# Reviewing nanobody edits against a phage envelope protein

Target, a phage envelope protein or possibly one domain of it: MSKAIENLLNAQQFAMSIRSQIGGFPYLAEALRKAGITRNIWNLPSCQSIYLTEYGSVVSQGTPLVNTTVDIPLFDREALIKALRIDQAGQSSFPEFLKASWEAGVVSYIVDFKKRVVIYYGVLGESYSEDYPAVEIG

Starting nanobody (VHH): EVQLVESGGGQVETGGSLRLSCQASGSIADIDLIAWFRQRPGKEREFVATISKIRGITTYGSSVKGRFTISRDNAKSTVYLQMNSLKPEDTAVYYCYALEGFRFSWGQGTQVTVSS

Backbone model:
Amino acid sequence: MSKAIENLLNAQQFAMSIRSQIGGFPYLAEALRKAGITRNIWNLPSCQSIYLTEYGSVVSQGTPLVNTTVDIPLFDREALIKALRIDQAGQSSFPEFLKASWEAGVVSYIVDFKKRVVIYYGVLGESYSEDYPAVEIG
Amino acid sequence: EVQLVESGGGQVETGGSLRLSCQASGSIADIDLIAWFRQRPGKEREFVATISKIRGITTYGSSVKGRFTISRDNAKSTVYLQMNSLKPEDTAVYYCYALEGFRFSWGQGTQVTVSS
Repeated sequence: MSKAIENLLNAQQFAMSIRSQIGGFPYLAEALRKAGITRNIWNLPSCQSIYLTEYGSVVSQGTPLVNTTVDIPLFDREALIKALRIDQAGQSSFPEFLKASWEAGVVSYIVDFKKRVVIYYGVLGESYSEDYPAVEIG
Repeated sequence: EVQLVESGGGQVETGGSLRLSCQASGSIADIDLIAWFRQRPGKEREFVATISKIRGITTYGSSVKGRFTISRDNAKSTVYLQMNSLKPEDTAVYYCYALEGFRFSWGQGTQVTVSS
């Protein structure tokens, strides 16, 4: 097992242990940042997840949202924001969020752990970004 | 959010065995980590075991290593905790807990009571 993969696993397990009571995205993101993970990149509709780390890069292949040739939906900022608010309210699963993001025209999104921002991209170069707060873990 | 339902709890004598099940509402193949935590009477929830999507790596809390085994069956969307050589201090509510896409989900728990 490579150092990059081992480090990612350890960081996820650590984040899980500190979230045993209550937690949210910023706490997982900070645990990953402290472990040397700089970005997580999701590609849609393939559901390929890429982690960029100080120890190398890791790809994790999820289950694609499509299995045939389809049009890429046009980027719809309002639909994306609605999907984000539904998800932030705890009212969607991660697969439901990925599907809603794809239907809103998102073809990739990046979590930048150093800048504490998530940036969503459409196929024609459209983007929408949201910051998340700094938190302390331990 | 993924829903998790634990089962298989019950009462057992010291030295006995139980197998807990955690059924997920959807596929577990893409879930980054699935864990068991437990809450003993008067205590905070504590880590018991994990199984990862990354190569199926398992990790155990020091108090249960060598006695408990976590495993998964992706076809049944189920994670198991085999508990052997049970002790009274293993008495707790056992919770299934999942990390998927920066989301944490808890099950409702199943009671395990180990009598002397």

Residues are numbered sequentially along each chain, without an antibody numbering scheme. The starting binder lies across a target helix bearing Leu9, Gln12, Gln13 and Met16. Its CDR3 reaches a hydrophobic patch around target Phe25, Leu28 and Phe94, while CDR1 meets a loop at target Thr63.

All structures and binding changes here come from a computational model, and none is measured. Each variant is compared with the parent sequence, meaning the best design up to that point.

## L99F

Binder Leu99, in CDR3, rests against target Gln12 and Met16. In the L99F variant, predicted recognition of the target is far poorer than in the parent sequence. The model cannot place the binder reliably, so the new contacts are unknown. A rigid ring may be too bulky this close to the helix.

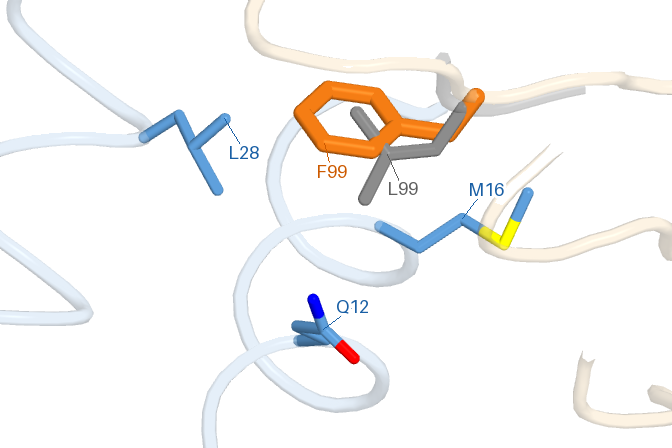
L99F laid onto the parent pose beside target Gln12, Met16 and Leu28, with the old side chain gray, the new one orange and target residues blue. Only one of the repeated predictions is pictured each time, with dashes for its possible hydrogen bonds; only those that persist from model to model count as bonds in the text.

## R103P

Binder Arg103, in CDR3, forms a salt bridge with target Asp87 and leans on Phe94. Our model suggests that R103P greatly hinders recognition, and it offers no dependable pose. Proline removes the positive charge and constrains the backbone, either of which could disrupt the loop's fit.

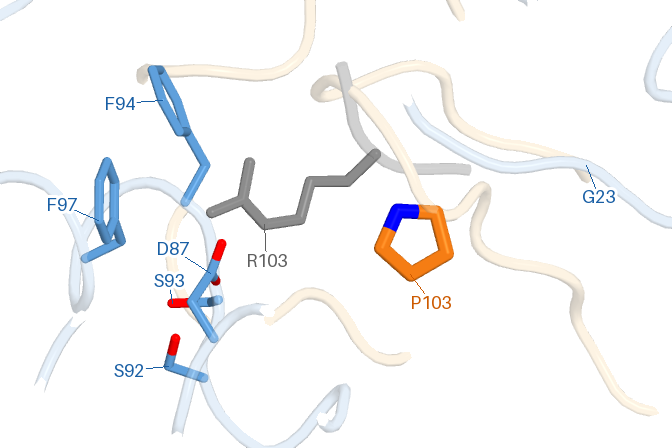
R103P laid onto the parent pose near target Asp87, Phe94 and Phe97.

## T59Q

Binder Thr59, in CDR2, hydrogen-bonds to target Gln13. Following T59Q, the binder is predicted to bind much more weakly, and its placement becomes uncertain. Glutamine can also form hydrogen bonds, so polarity alone seems insufficient; its flexible chain may position the amide poorly.

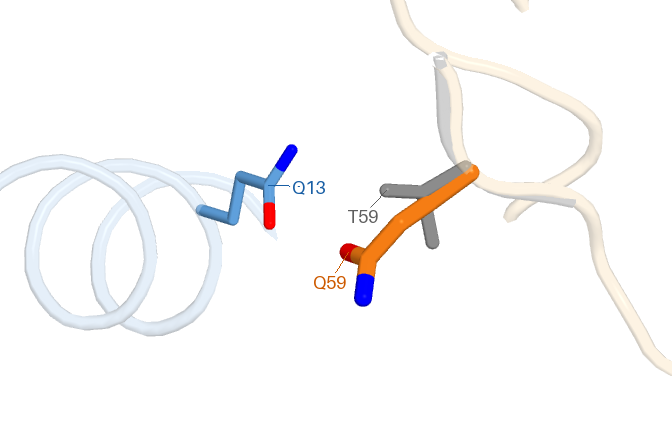
T59Q laid onto the parent pose beside target Gln13.

## D30T/I34V/F102Y

In the binder's CDR1, Asp30 touches target Gly62 and hydrogen-bonds to Thr63, while Ile34 has no persistent target contact. Binder Phe102, in CDR3, sits among target Phe25, Leu28, Leu32 and Asn40. The computed effect of the three edits is strongly unfavorable, with no trustworthy complex. Shortening residue 30 or burying a hydroxyl at 102 could be costly, but no single edit can be blamed.

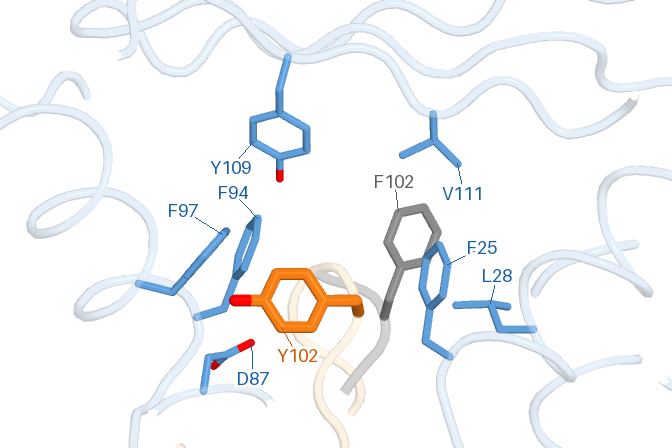
F102Y laid onto the parent pose among target Phe25, Leu28, Tyr109 and Val111.

## D30E

Binder Asp30 hydrogen-bonds to both the backbone and the side chain of target Thr63. Predicted binding after D30E is reduced. Glutamate keeps those bonds, but binder Tyr97 and Trp106 lose target Ser20, and binder Phe104 loses target Arg19. The extra methylene may preserve the local bonds at the price of shifting the binder elsewhere.

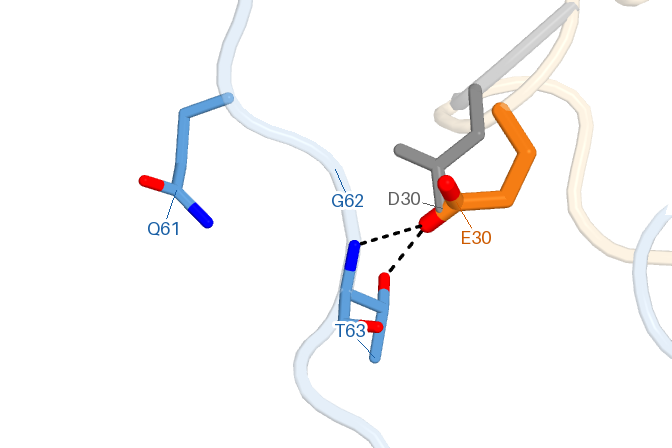
D30E beside target Gln61, Gly62 and Thr63.

## F102W

Binder Phe102 occupies the pocket lined by target Phe25, Leu28, Leu32 and Asn40. Carrying F102W, the binder is expected to bind better than the parent sequence, and the edit is kept.

Tryptophan retains those neighbors, adds target Phe94, Val111 and Phe113, and hydrogen-bonds to Tyr109. Binder Arg103 gives up its contact with target Phe94 but gains a bond to the Asp87 backbone. The larger indole probably fills hydrophobic space that phenylalanine leaves empty.

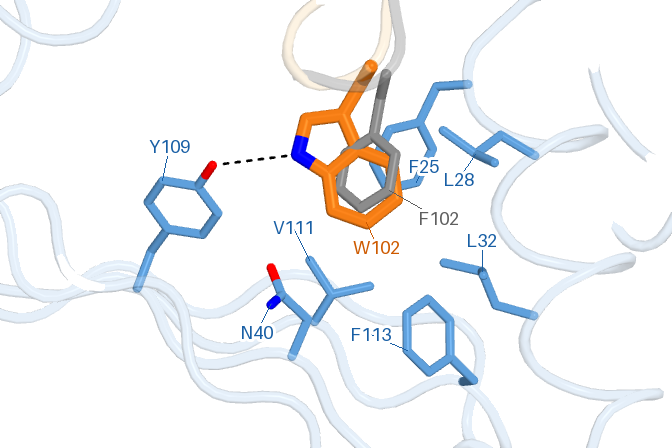
F102W among target Phe25, Leu28, Leu32, Tyr109, Val111 and Phe113.

## T50F/L99S/F104M

Binder Thr50, in CDR2, touches target Gln13. In CDR3, Leu99 now meets target Gln12, Met16 and Leu28, and Phe104 meets Ala15, Met16 and Leu28. In this variant, modelled recognition is far poorer, and no convincing pose emerges. Serine may give up hydrophobic packing while phenylalanine at 50 crowds the helix, though the effects cannot be separated.

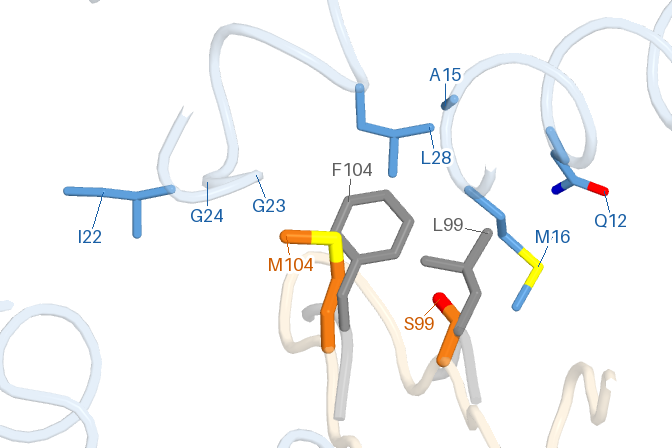
L99S and F104M laid onto the parent pose near target Gln12, Ala15, Met16 and Leu28.

## L99Y

Binder Leu99 lies against target Gln12, Met16 and Leu28. Our model suggests that L99Y severely hinders recognition, leaving the binding geometry unresolved. Together with L99F, this points to a space that suits a branched aliphatic chain better than an aromatic ring.

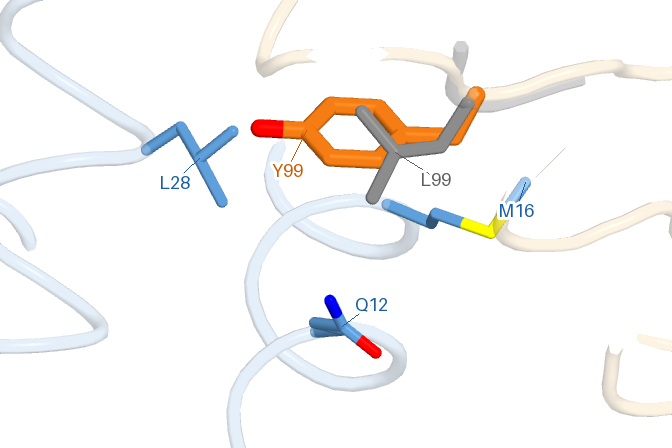
L99Y laid onto the parent pose beside target Gln12, Met16 and Leu28.

## L33Y

Binder Leu33, in CDR1, covers target Gln12, Gln13 and Met16. Following L33Y, the binder is predicted to bind far more weakly, without a reliable placement. Tyrosine is probably too long for a position directly facing the helix.

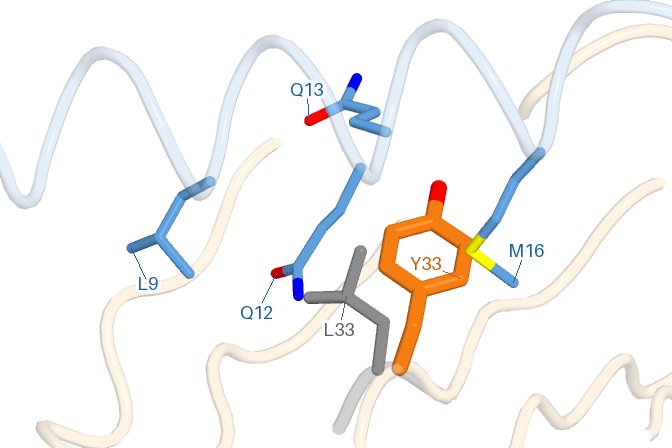
L33Y laid onto the parent pose beside target Leu9, Gln12, Gln13 and Met16.

## R55L

Binder Arg55, in CDR2, only grazes target Met1. The computed effect of R55L is favorable, and it joins F102W in the parent sequence.

Leucine settles against Met1, plausibly a better partner for that nonpolar side chain than a charged arginine. Elsewhere, binder Ile54 gains target Leu8, and framework residues Phe37 and Arg45 engage target Met16 and Arg19, respectively. Binder Ser52 and Leu99 lose some packing, so the benefit may involve a broader adjustment.

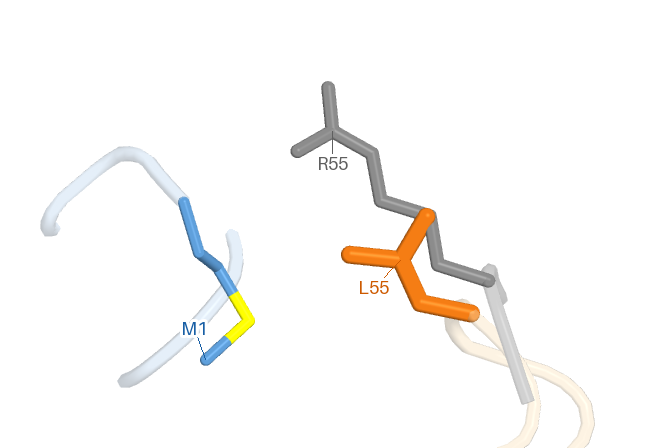
R55L beside target Met1.

## D32T/I57Y/E100Q

Binder Asp32 (CDR1) brushes target Gln12, Ile57 (CDR2) touches Met1 and Leu9, and Glu100 (CDR3) rests on Phe94 and Pro95. Predicted binding after these edits is sharply reduced.

The new residues keep those contacts, and Tyr57 adds target Ile5. Other contacts shift, including the loss of hydrogen bonds from binder Glu1 to target Ser92 and from binder Arg45 to target Arg19. Two negative charges also disappear, but the contacts do not clearly explain so large a drop.

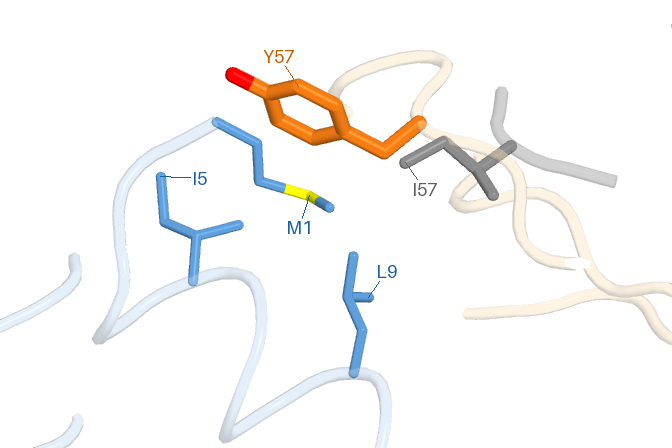
I57Y beside target Met1, Ile5 and Leu9.

## L33H

Binder Leu33 still covers target Gln12, Gln13 and Met16. Carrying L33H, the binder is expected to bind about as well as the parent sequence, which stays unchanged.

Histidine keeps these contacts, reaches target Leu9 and hydrogen-bonds to Gln12. Binder Leu99 regains target Met16, but binder Ala35 and Phe37 lose it. The small ring apparently fits where tyrosine does not, with gains and losses roughly canceling.

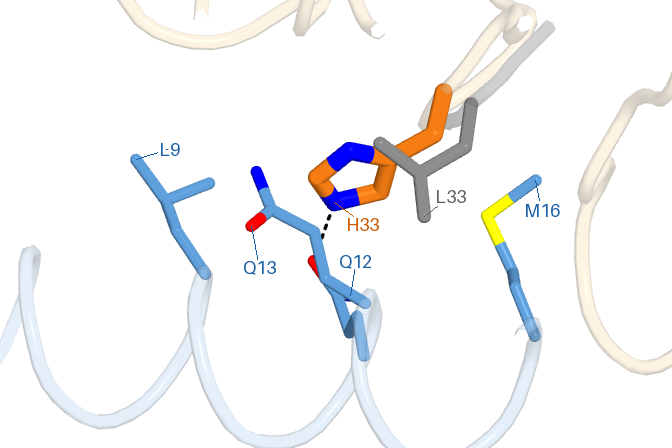
L33H beside target Leu9, Gln12, Gln13 and Met16.

## I54L

Binder Ile54, in CDR2, nestles against target Leu8 and Leu9. In the I54L variant, predicted recognition roughly equals that of the parent sequence, and the edit is not kept. Leucine touches the same pair, suggesting that either branched isomer suits this nonpolar surface.

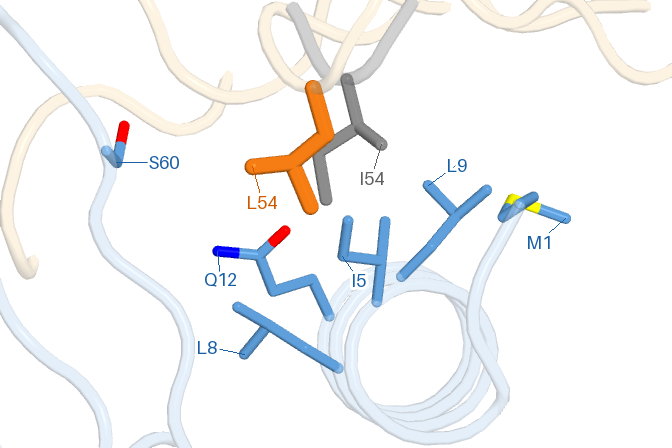
I54L near target Ile5, Leu8 and Leu9.

## A29S

Binder Ala29, in CDR1, makes no lasting target contact. Our model suggests that A29S has little effect on recognition, so alanine stays. Serine only skims target Thr63, as fits a peripheral position. A new salt bridge from binder Glu44 to target Arg19 brings no evident net benefit.

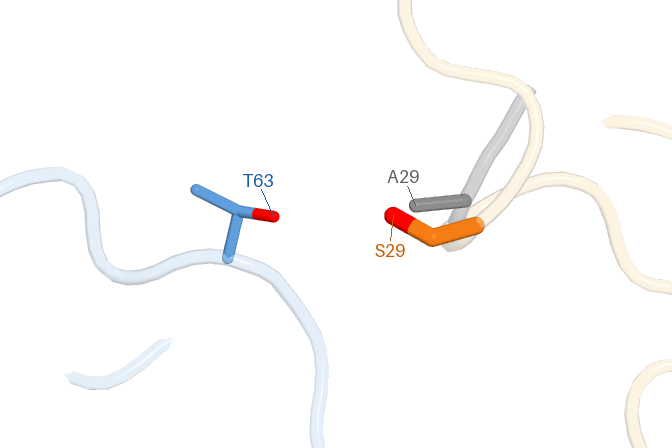
A29S beside target Thr63.

## T59H/G101F/W102L

Binder Thr59 hydrogen-bonds to target Gln13. In CDR3, Gly101 hardly reaches target Leu28 and Phe94, while Trp102 fills the hydrophobic pocket and bonds to Tyr109. Following these edits, the binder is predicted to bind more strongly, and all three are carried forward.

His59 keeps the Gln13 bond and adds packing against that residue, perhaps helped by a ring more rigid than glutamine. Phe101 spreads across target Asn40, Trp42, Tyr51, Phe94, Tyr109 and Val111. Leu102 contacts target Phe25, Leu28, Ala29, Leu32, Val111 and Phe113, without the Tyr109 bond. Two side chains may cover this region more fully than one tryptophan, although no edit's contribution is isolated.

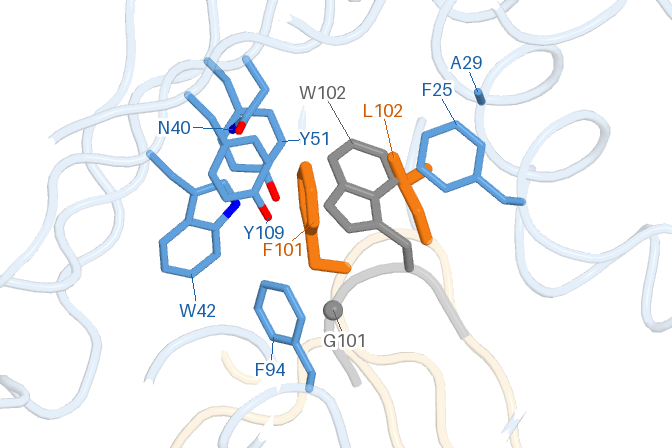
G101F and W102L among target Phe25, Ala29, Asn40, Trp42, Tyr51, Phe94 and Tyr109.

## I54M

Binder Ile54 remains against target Leu8 and Leu9. The computed effect of I54M is unfavorable, and isoleucine is retained. Methionine touches the same residues, so the contacts do not explain the decline. Its flexible, unbranched chain may cost more to hold in place than isoleucine or leucine.

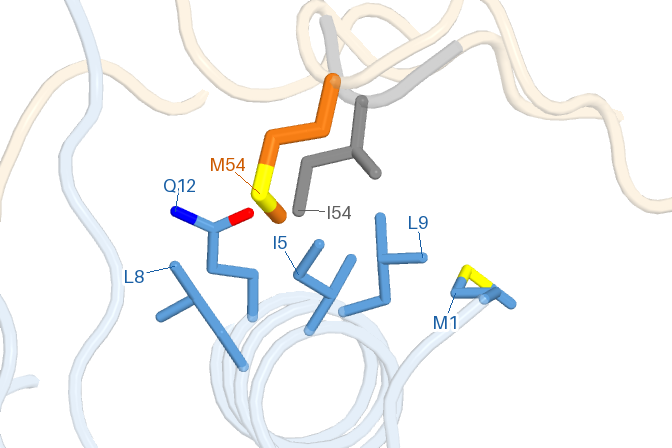
I54M near target Ile5, Leu8 and Leu9.

## The resulting design

The best design overall is the T59H/G101F/W102L variant, which differs from the start by R55L/T59H/G101F/F102L. Its interface is modelled with confidence, and it is predicted to bind far better than the starting nanobody.

Final sequence: EVQLVESGGGQVETGGSLRLSCQASGSIADIDLIAWFRQRPGKEREFVATISKILGITHYGSSVKGRFTISRDNAKSTVYLQMNSLKPEDTAVYYCYALEFLRFSWGQGTQVTVSS

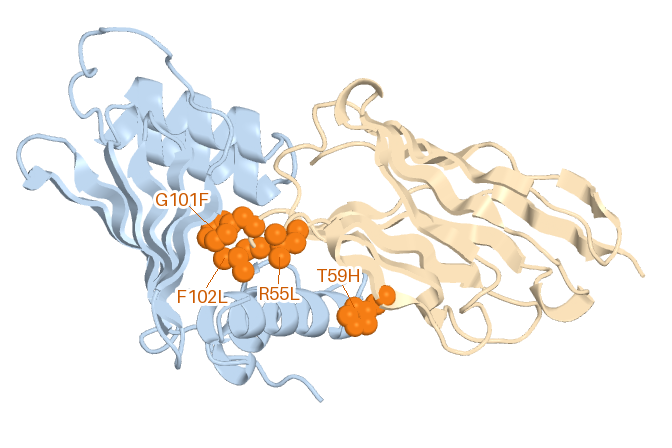
The whole final complex, with the target pale blue, the binder pale orange and side chains that differ from the start as orange spheres.

## What this target wants from a binder

The predictions favor generous hydrophobic coverage of the region running from target Phe25 and Leu28 to Trp42, Tyr51 and Phe94. Tryptophan at binder position 102 serves well, and the best design pairs Phe101 with Leu102. Beside them, the model favors keeping Arg103, the partner of target Asp87, over proline.

Along the target helix from Leu8 to Met16, the predictions favor compact binder side chains: leucine at 99, leucine or histidine at 33, and isoleucine or leucine at 54. Leucine is preferred to arginine at 55, although its Met1 contact does not persist in the final model. At the polar contacts, the favored binder residues are Asp30 for target Thr63, and threonine or histidine at 59 for target Gln13.

The substitutions to avoid, on these predictions, are phenylalanine or tyrosine at binder position 99, tyrosine at 33, methionine at 54, glutamate at 30 and glutamine at 59. Added bulk appears useful in the hydrophobic pocket and often costly against the helix.